Student: The target is ammonia monooxygenase: MPKLHPTALGSLLFECPCGDLHVIYPAGCAAQHPARWQWNGSLEAPTFSPSLRVAYALPGGTEHVCHSFITDGRIQFCADSTHPLAGQTVDIPEWEG

The starting binder is: QYTLSNDDSPAAQEALRAALSNPDVQEFLRDYPDARIRYSESLGGKRRSIWFKAREAVIAYEEYDGELLVIYRYGPPVDSELDPFPPRIEAHV

This is the structural model for those sequences.
Amino acid sequence: MPKLHPTALGSLLFECPCGDLHVIYPAGCAAQHPARWQWNGSLEAPTFSPSLRVAYALPGGTEHVCHSFITDGRIQFCADSTHPLAGQTVDIPEWEG
Amino acid sequence: QYTLSNDDSPAAQEALRAALSNPDVQEFLRDYPDARIRYSESLGGKRRSIWFKAREAVIAYEEYDGELLVIYRYGPPVDSELDPFPPRIEAHV
């Protein structure tokens, strides 16, 4: 069962264990976002290079950071992540699951 | 009739009601009436998210402390964010 969901523009969505819905942009996709990742082409056991870092401001001025490496459908959260799974490696859930 | 695929808690139902009242979500559902709907929660329940998933498009309705934080729409015609403070999405070597 797939863990990634491609959009019509070729961006790739997944449910991140941090609790957010994340997007990542493989090389060659049509989305306008400037960053690109090398991708092994697998929807079911994705590997991306380099790491993915998603950051945004929360109300009250603190910053949420989710920083990770995705390898063979598992997500390894870097220590600079601000959520409870920082430093852990877990499975990315199935998109339909 | 719209129901969540993965959660029936009062918090999830409250978030779903708010999402279904939003004009951007309503427009998405006009185009994708069969979208599958999921609930996600983080930050100890302060962050609540409703994700509307269609085959080629998604809209995400996200709250913080019961107030709208951001709406994301992915898929045609372009990926978009309906918030003045969009997330930074970066590739780090």

Tutor: All structures and binding outcomes here are computational estimates, not measurements.

Student: What would you expect from changing the binder's R to K at position 36, R to D at 38 and K to E at 53? R36 pairs with target E96, the others with target E15.

Tutor: Expect much weaker binding. No reliable bound arrangement emerges, probably because two acids now face the acidic E15. The starting binder remains the working design.

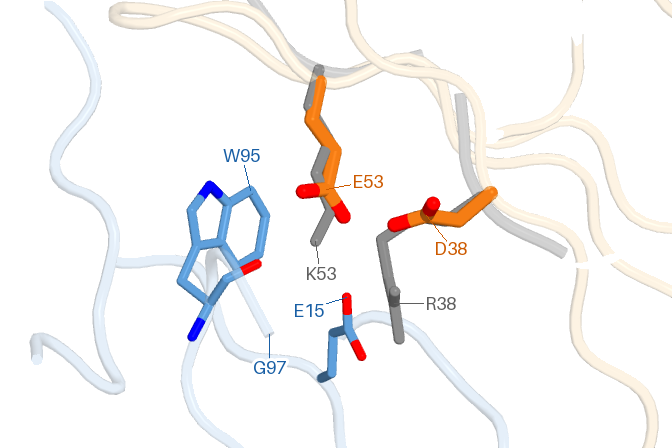
Replacements at 53 (K to E) and 38 (R to D), overlaid on the earlier pose near E15, W95 and G97, with old side chains gray, new ones orange and target residues blue. In every panel, a dashed line is a polar contact in that particular model; the text follows the consensus of the predictions, so the two can differ.

Student: What happens with R to D at position 55 and Y to F at 74? R55's backbone hydrogen-bonds to target H5, and Y74 touches target L13 and V23.

Tutor: Predicted binding increases, making this the working design. Those contacts persist, so the cause is unclear, though phenylalanine may suit that nonpolar patch better.

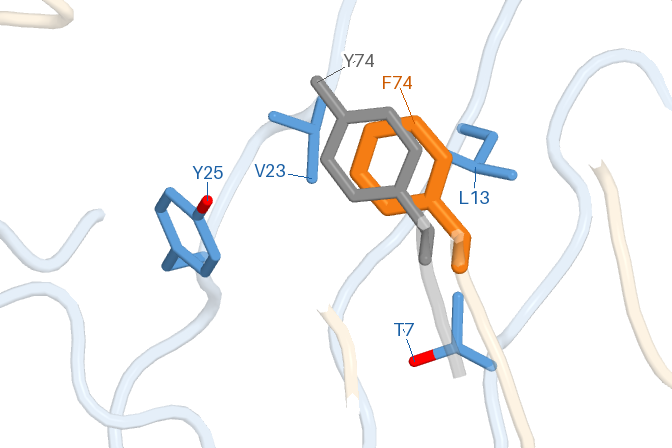
Y to F at position 74, near target L13 and V23.

Student: Would W to V at position 51, Y to S at 64 and R to V at 88 bind less well? W51 covers target E15 and G19 through L21, Y64 meets target L58 and P59, and R88 pairs with target E63.

Tutor: Yes, far less well in the prediction. V51 only grazes L21, S64 loses L58, and V88 loses the salt bridge. Smaller side chains probably leave too much uncovered.

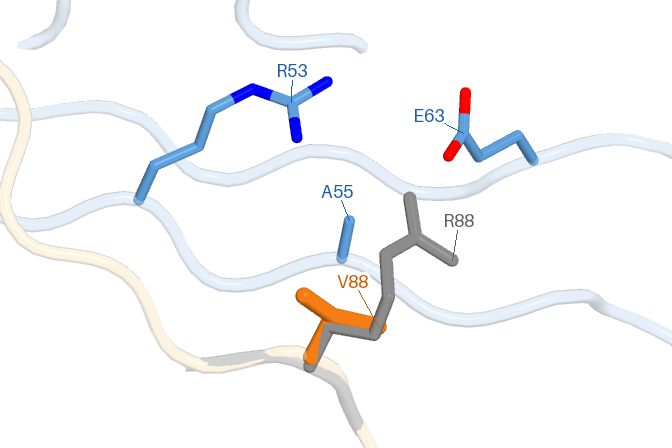
R to V at position 88, near target R53, A55 and E63.

Student: True or false: S to T at position 40 and Y to L at 64 change binding very little. S40 hydrogen-bonds to target G19, and Y64 spans target L58 and P59.

Tutor: False; modelled binding deteriorates. T40 loses the hydrogen bond and L64 reaches only P59. Either loss could matter.

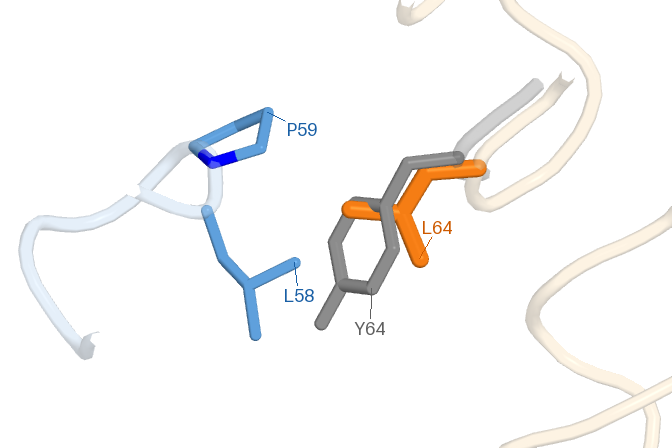
Y to L at position 64, near target L58 and P59.

Student: Any benefit from S to V at position 42, W to Y at 51 and E to V at 62? S42 grazes target C18 and G19, W51 covers its patch, and E62 sits near target D20.

Tutor: None; it's a predicted liability. V42 packs closer and V62 removes a repulsion. Y51 hydrogen-bonds to target G19 and L21 but covers less, which may outweigh those gains.

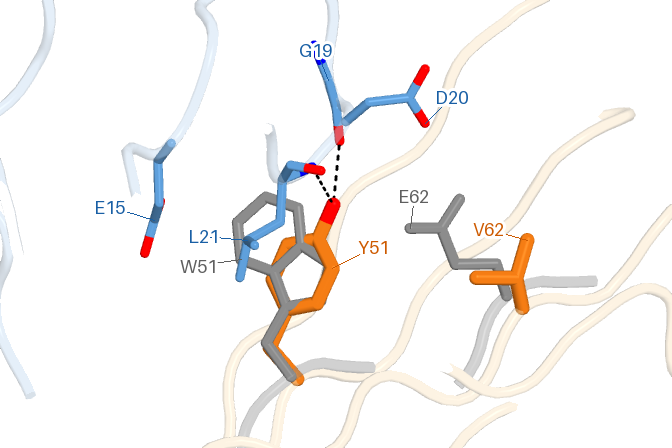
W to Y at position 51 and E to V at 62, near target E15 and G19 through L21.

Student: Do F to R at position 74 and R to P at 88 push affinity up or down? F74 touches target L13 and V23, and R88 pairs backbones with target A55.

Tutor: Down, by prediction. R74 keeps only L13. P88 meets target V23 and Y25 but loses the salt bridge and backbone pairing. Proline lacks an amide hydrogen, so it likely disrupts this strand.

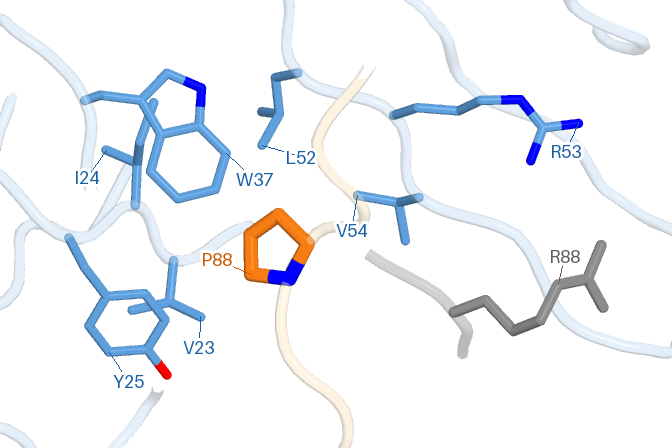
R to P at position 88, with the old binder overlaid on the new pose, near target V23 and Y25.

Student: What would you expect from V to R at position 70 and Y to R at 72? Neither old residue consistently touches the target.

Tutor: Expect stronger binding, probably, and this becomes the working design. R70 lies against target Y56, and R72 hydrogen-bonds to target L21's backbone. Their positive charge may also ease the repulsion between binder E62 and target D20.

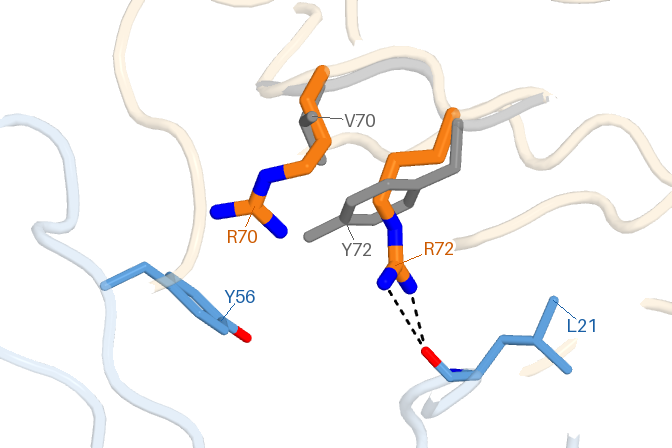
V to R at position 70 and Y to R at 72, near target Y56 and L21.

Student: What happens with K to Y at position 53, A to M at 60 and I to N at 89? K53 engages target E15 and W95, A60 grazes target L21, and I89 touches target Y25.

Tutor: Predicted binding falls sharply. M60 packs against L21, but Y53 trades the E15 salt bridge for a hydrogen bond, and N89 leaves Y25 for target V23's backbone. Lost charge pairing and nonpolar contact may both hurt.

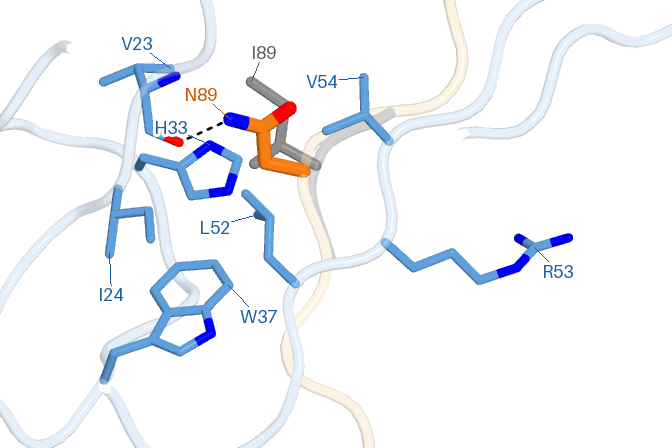
I to N at position 89, near target V23, H33 and W37.

Student: Would R to M at position 38, V to E at 58 and E to I at 90 bind less well? R38 pairs with target E15, V58 touches target L13 and W95, and E90 pairs with target R53.

Tutor: Yes, far less well, as modelled. Both salt bridges vanish, M38 shifts to target G97, and E58 turns to target H5. An acid probably fits V58's nonpolar site poorly.

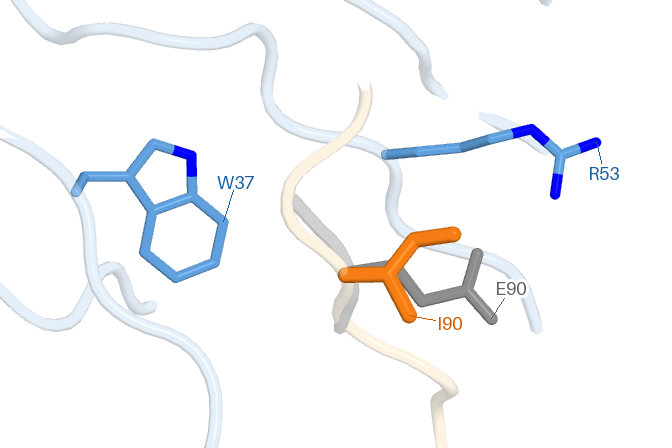
E to I at position 90, near target W37 and R53.

Student: True or false: R to Q at position 70, F to W at 74 and A to T at 91 change little. On the target, R70 touches Y56, F74 touches L13 and V23, and A91 touches W37 and P50.

Tutor: True, as predicted, so the working design stays. W74 adds target T7 and L21, T91 keeps its neighbors, and Q70 nearly releases Y56. Gains and losses may cancel.

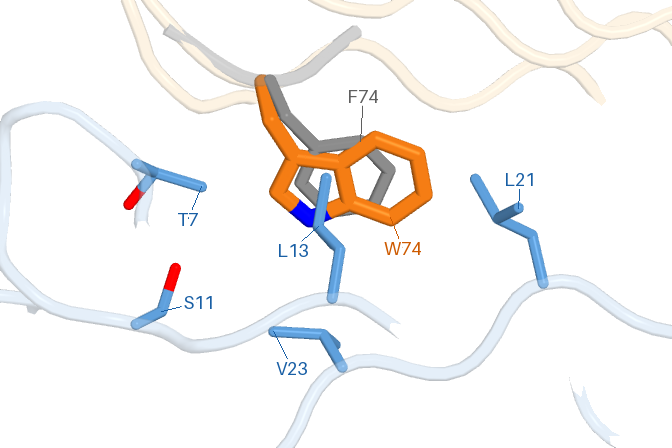
F to W at position 74, near target T7, L13, L21 and V23.

Student: Any benefit from S to V at position 40, E to M at 63 and Y to L at 64? S40 hydrogen-bonds to target G19, binder E63 has no lasting contact, and Y64 spans target L58 and P59.

Tutor: None; computed binding weakens. V40 touches G19 without hydrogen-bonding, M63 stays uninvolved, and L64 misses L58. The same two losses recur, suggesting at least one matters.

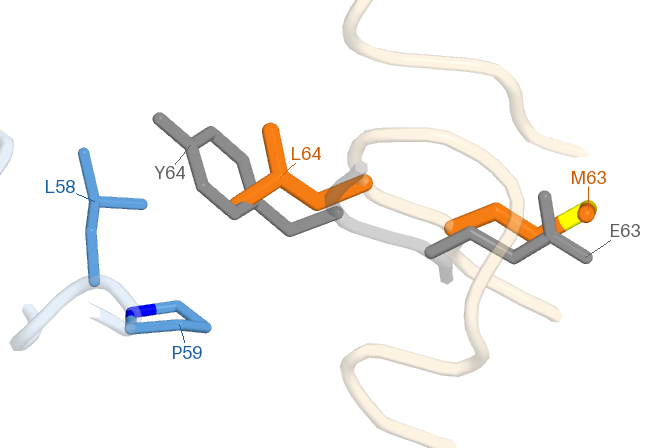
Y to L at position 64 and E to M at 63, with target L58 and P59.

Student: Do L to F at position 69 and F to M at 85 push affinity up or down? L69 touches target Y56, and F85 grazes target Y56 and A57.

Tutor: Neither, the prediction suggests. F69 adds target P59, apparently too little to matter, while M85 only brushes A57.

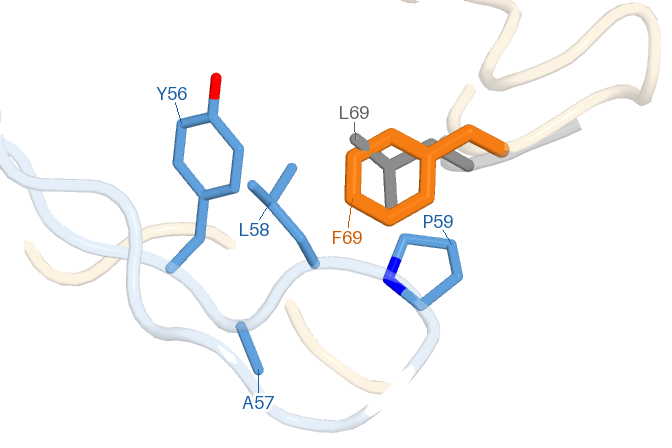
L to F at position 69, near target Y56 and P59.

Student: What would you expect from R to Y at position 36 and D to T at 79? Binder R36 pairs with target E96, and D79 skims target T7 and S11.

Tutor: Expect roughly unchanged binding. Y36 rests against E96 and T79 against target L9, so that salt bridge seems replaceable.

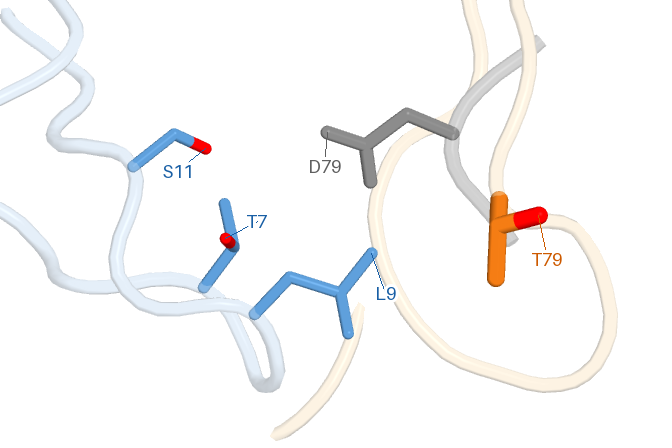
D to T at position 79, near target T7, L9 and S11.

Student: What happens with R to T at position 47 and W to L at 51? R47 pairs with target D20 and hydrogen-bonds to target Y56, while W51 covers target E15 and G19 through L21.

Tutor: Predicted binding decreases. T47 hardly reaches D20, and L51 keeps only E15 and L21. Reduced coverage at 51 is again a plausible cause.

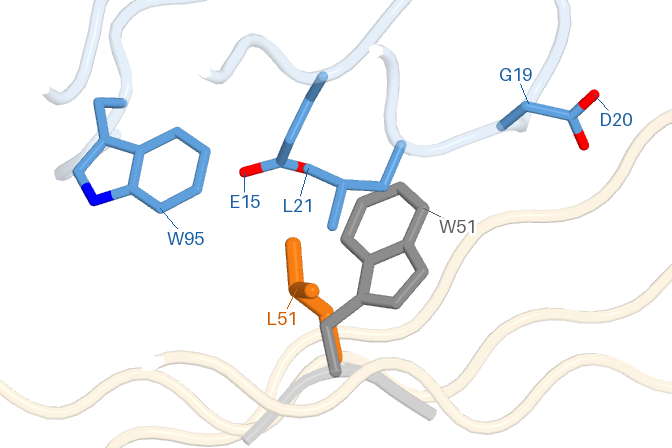
W to L at position 51, near target E15, G19, D20 and L21.

Student: Would R to K at position 36, R to D at 38 and W to E at 51 bind less well? R36 pairs with target E96, and the others both contact target E15.

Tutor: Yes, this mutant is predicted to bind far less well. K36 bonds to E96's backbone, D38 loses E15, and E51 puts negative charge beside E15, likely repelling it.

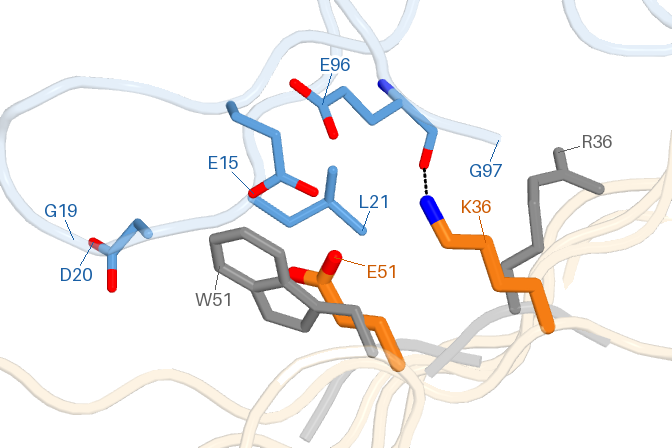
W to E at position 51 and R to K at 36, near target E15, L21 and E96.

Student: True or false: S to V at position 42 and R to L at 70 change little. S42 now hydrogen-bonds to target C18's backbone, and R70 touches target Y56.

Tutor: False; modelled binding deteriorates. V42 touches target G19 and L70 keeps Y56, but positions 40 and 42 lose their hydrogen bonds, and binder E62 again approaches target D20. Each could contribute.

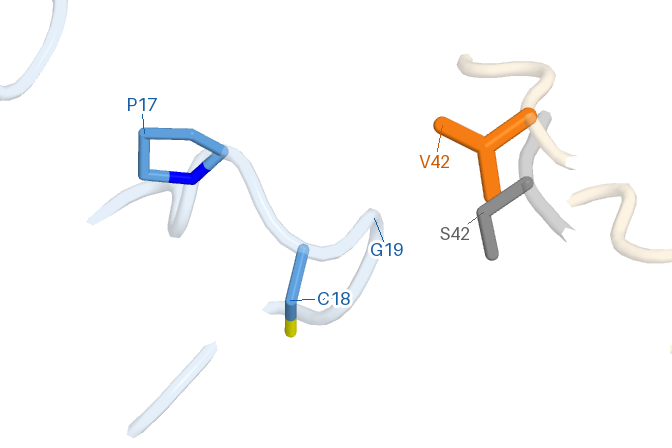
S to V at position 42, near target P17, C18 and G19.

Student: Any benefit from F to Y at position 85 and A to I at 91? F85 grazes target Y56 and A57, and A91 touches target W37 and P50.

Tutor: No predicted benefit, no harm. Y85 remains peripheral, while I91 adds target A35 and R36, contacts that apparently contribute little.

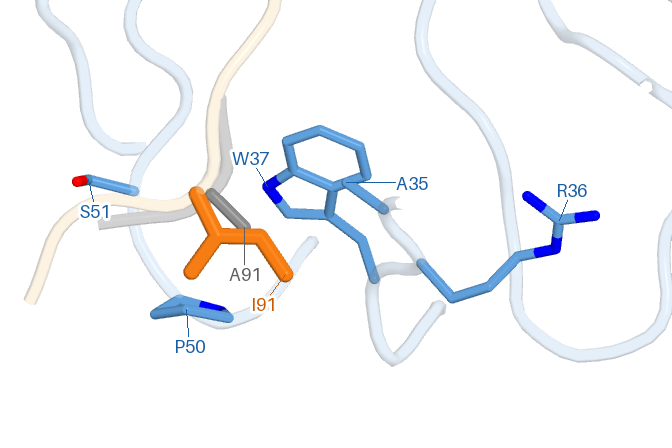
A to I at position 91, near target A35, R36, W37 and P50.

Student: Do R to G at position 47, F to Y at 85 and P to L at 87 push affinity up or down? R47 engages target D20 and Y56, F85 skims target Y56 and A57, and P87 touches Y56 too.

Tutor: Up, by prediction, so this mutant becomes the working design. G47 loses its contacts and L87 keeps Y56, while Y85 settles against target A57, L58 and P59. The same tyrosine stayed peripheral before, so its companions may help seat it.

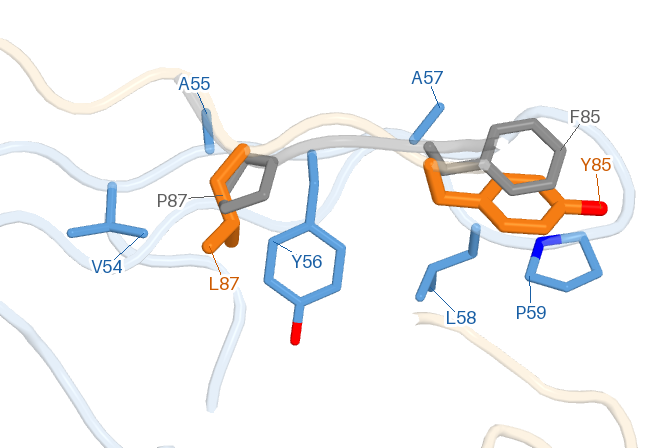
F to Y at position 85 and P to L at 87, near target Y56 through P59.

Student: Which design is best overall?

Tutor: That one, predicted to bind far better than the start. It carries G47, D55, R70, R72, F74, Y85 and L87: QYTLSNDDSPAAQEALRAALSNPDVQEFLRDYPDARIRYSESLGGKGRSIWFKADEAVIAYEEYDGELLRIRRFGPPVDSELDPYPLRIEAHV

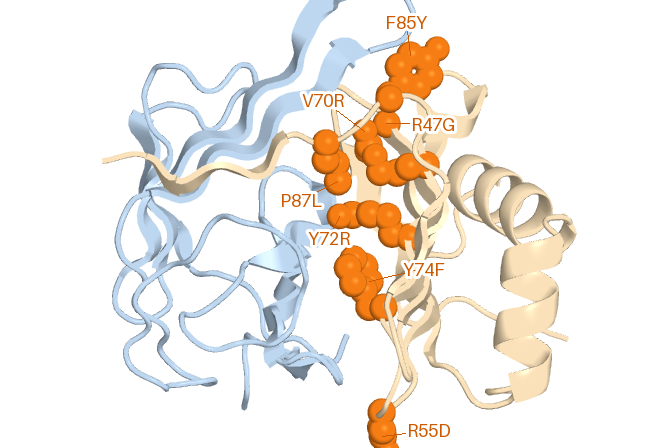
The final complex, with the target pale blue, the binder pale orange and side chains differing from the start as orange spheres.

Student: What does this target want from a binder?

Tutor: The predictions favor positive side chains at binder positions 38 and 53 facing target E15, tryptophan at 51, and arginines at 70 and 72. They favor nonpolar V58 and F74 against target L13, tyrosines at 64 and 85 around target L58 and P59, and serines at 40 and 42. Binder residues 88 through 92 do best as a strand paired with target S51, R53 and A55.

They disfavor acids near target E15, smaller residues at 51 or 64, charges against target L13, and proline in the pairing strand. Because the replacements come in groups, each position's share remains an inference.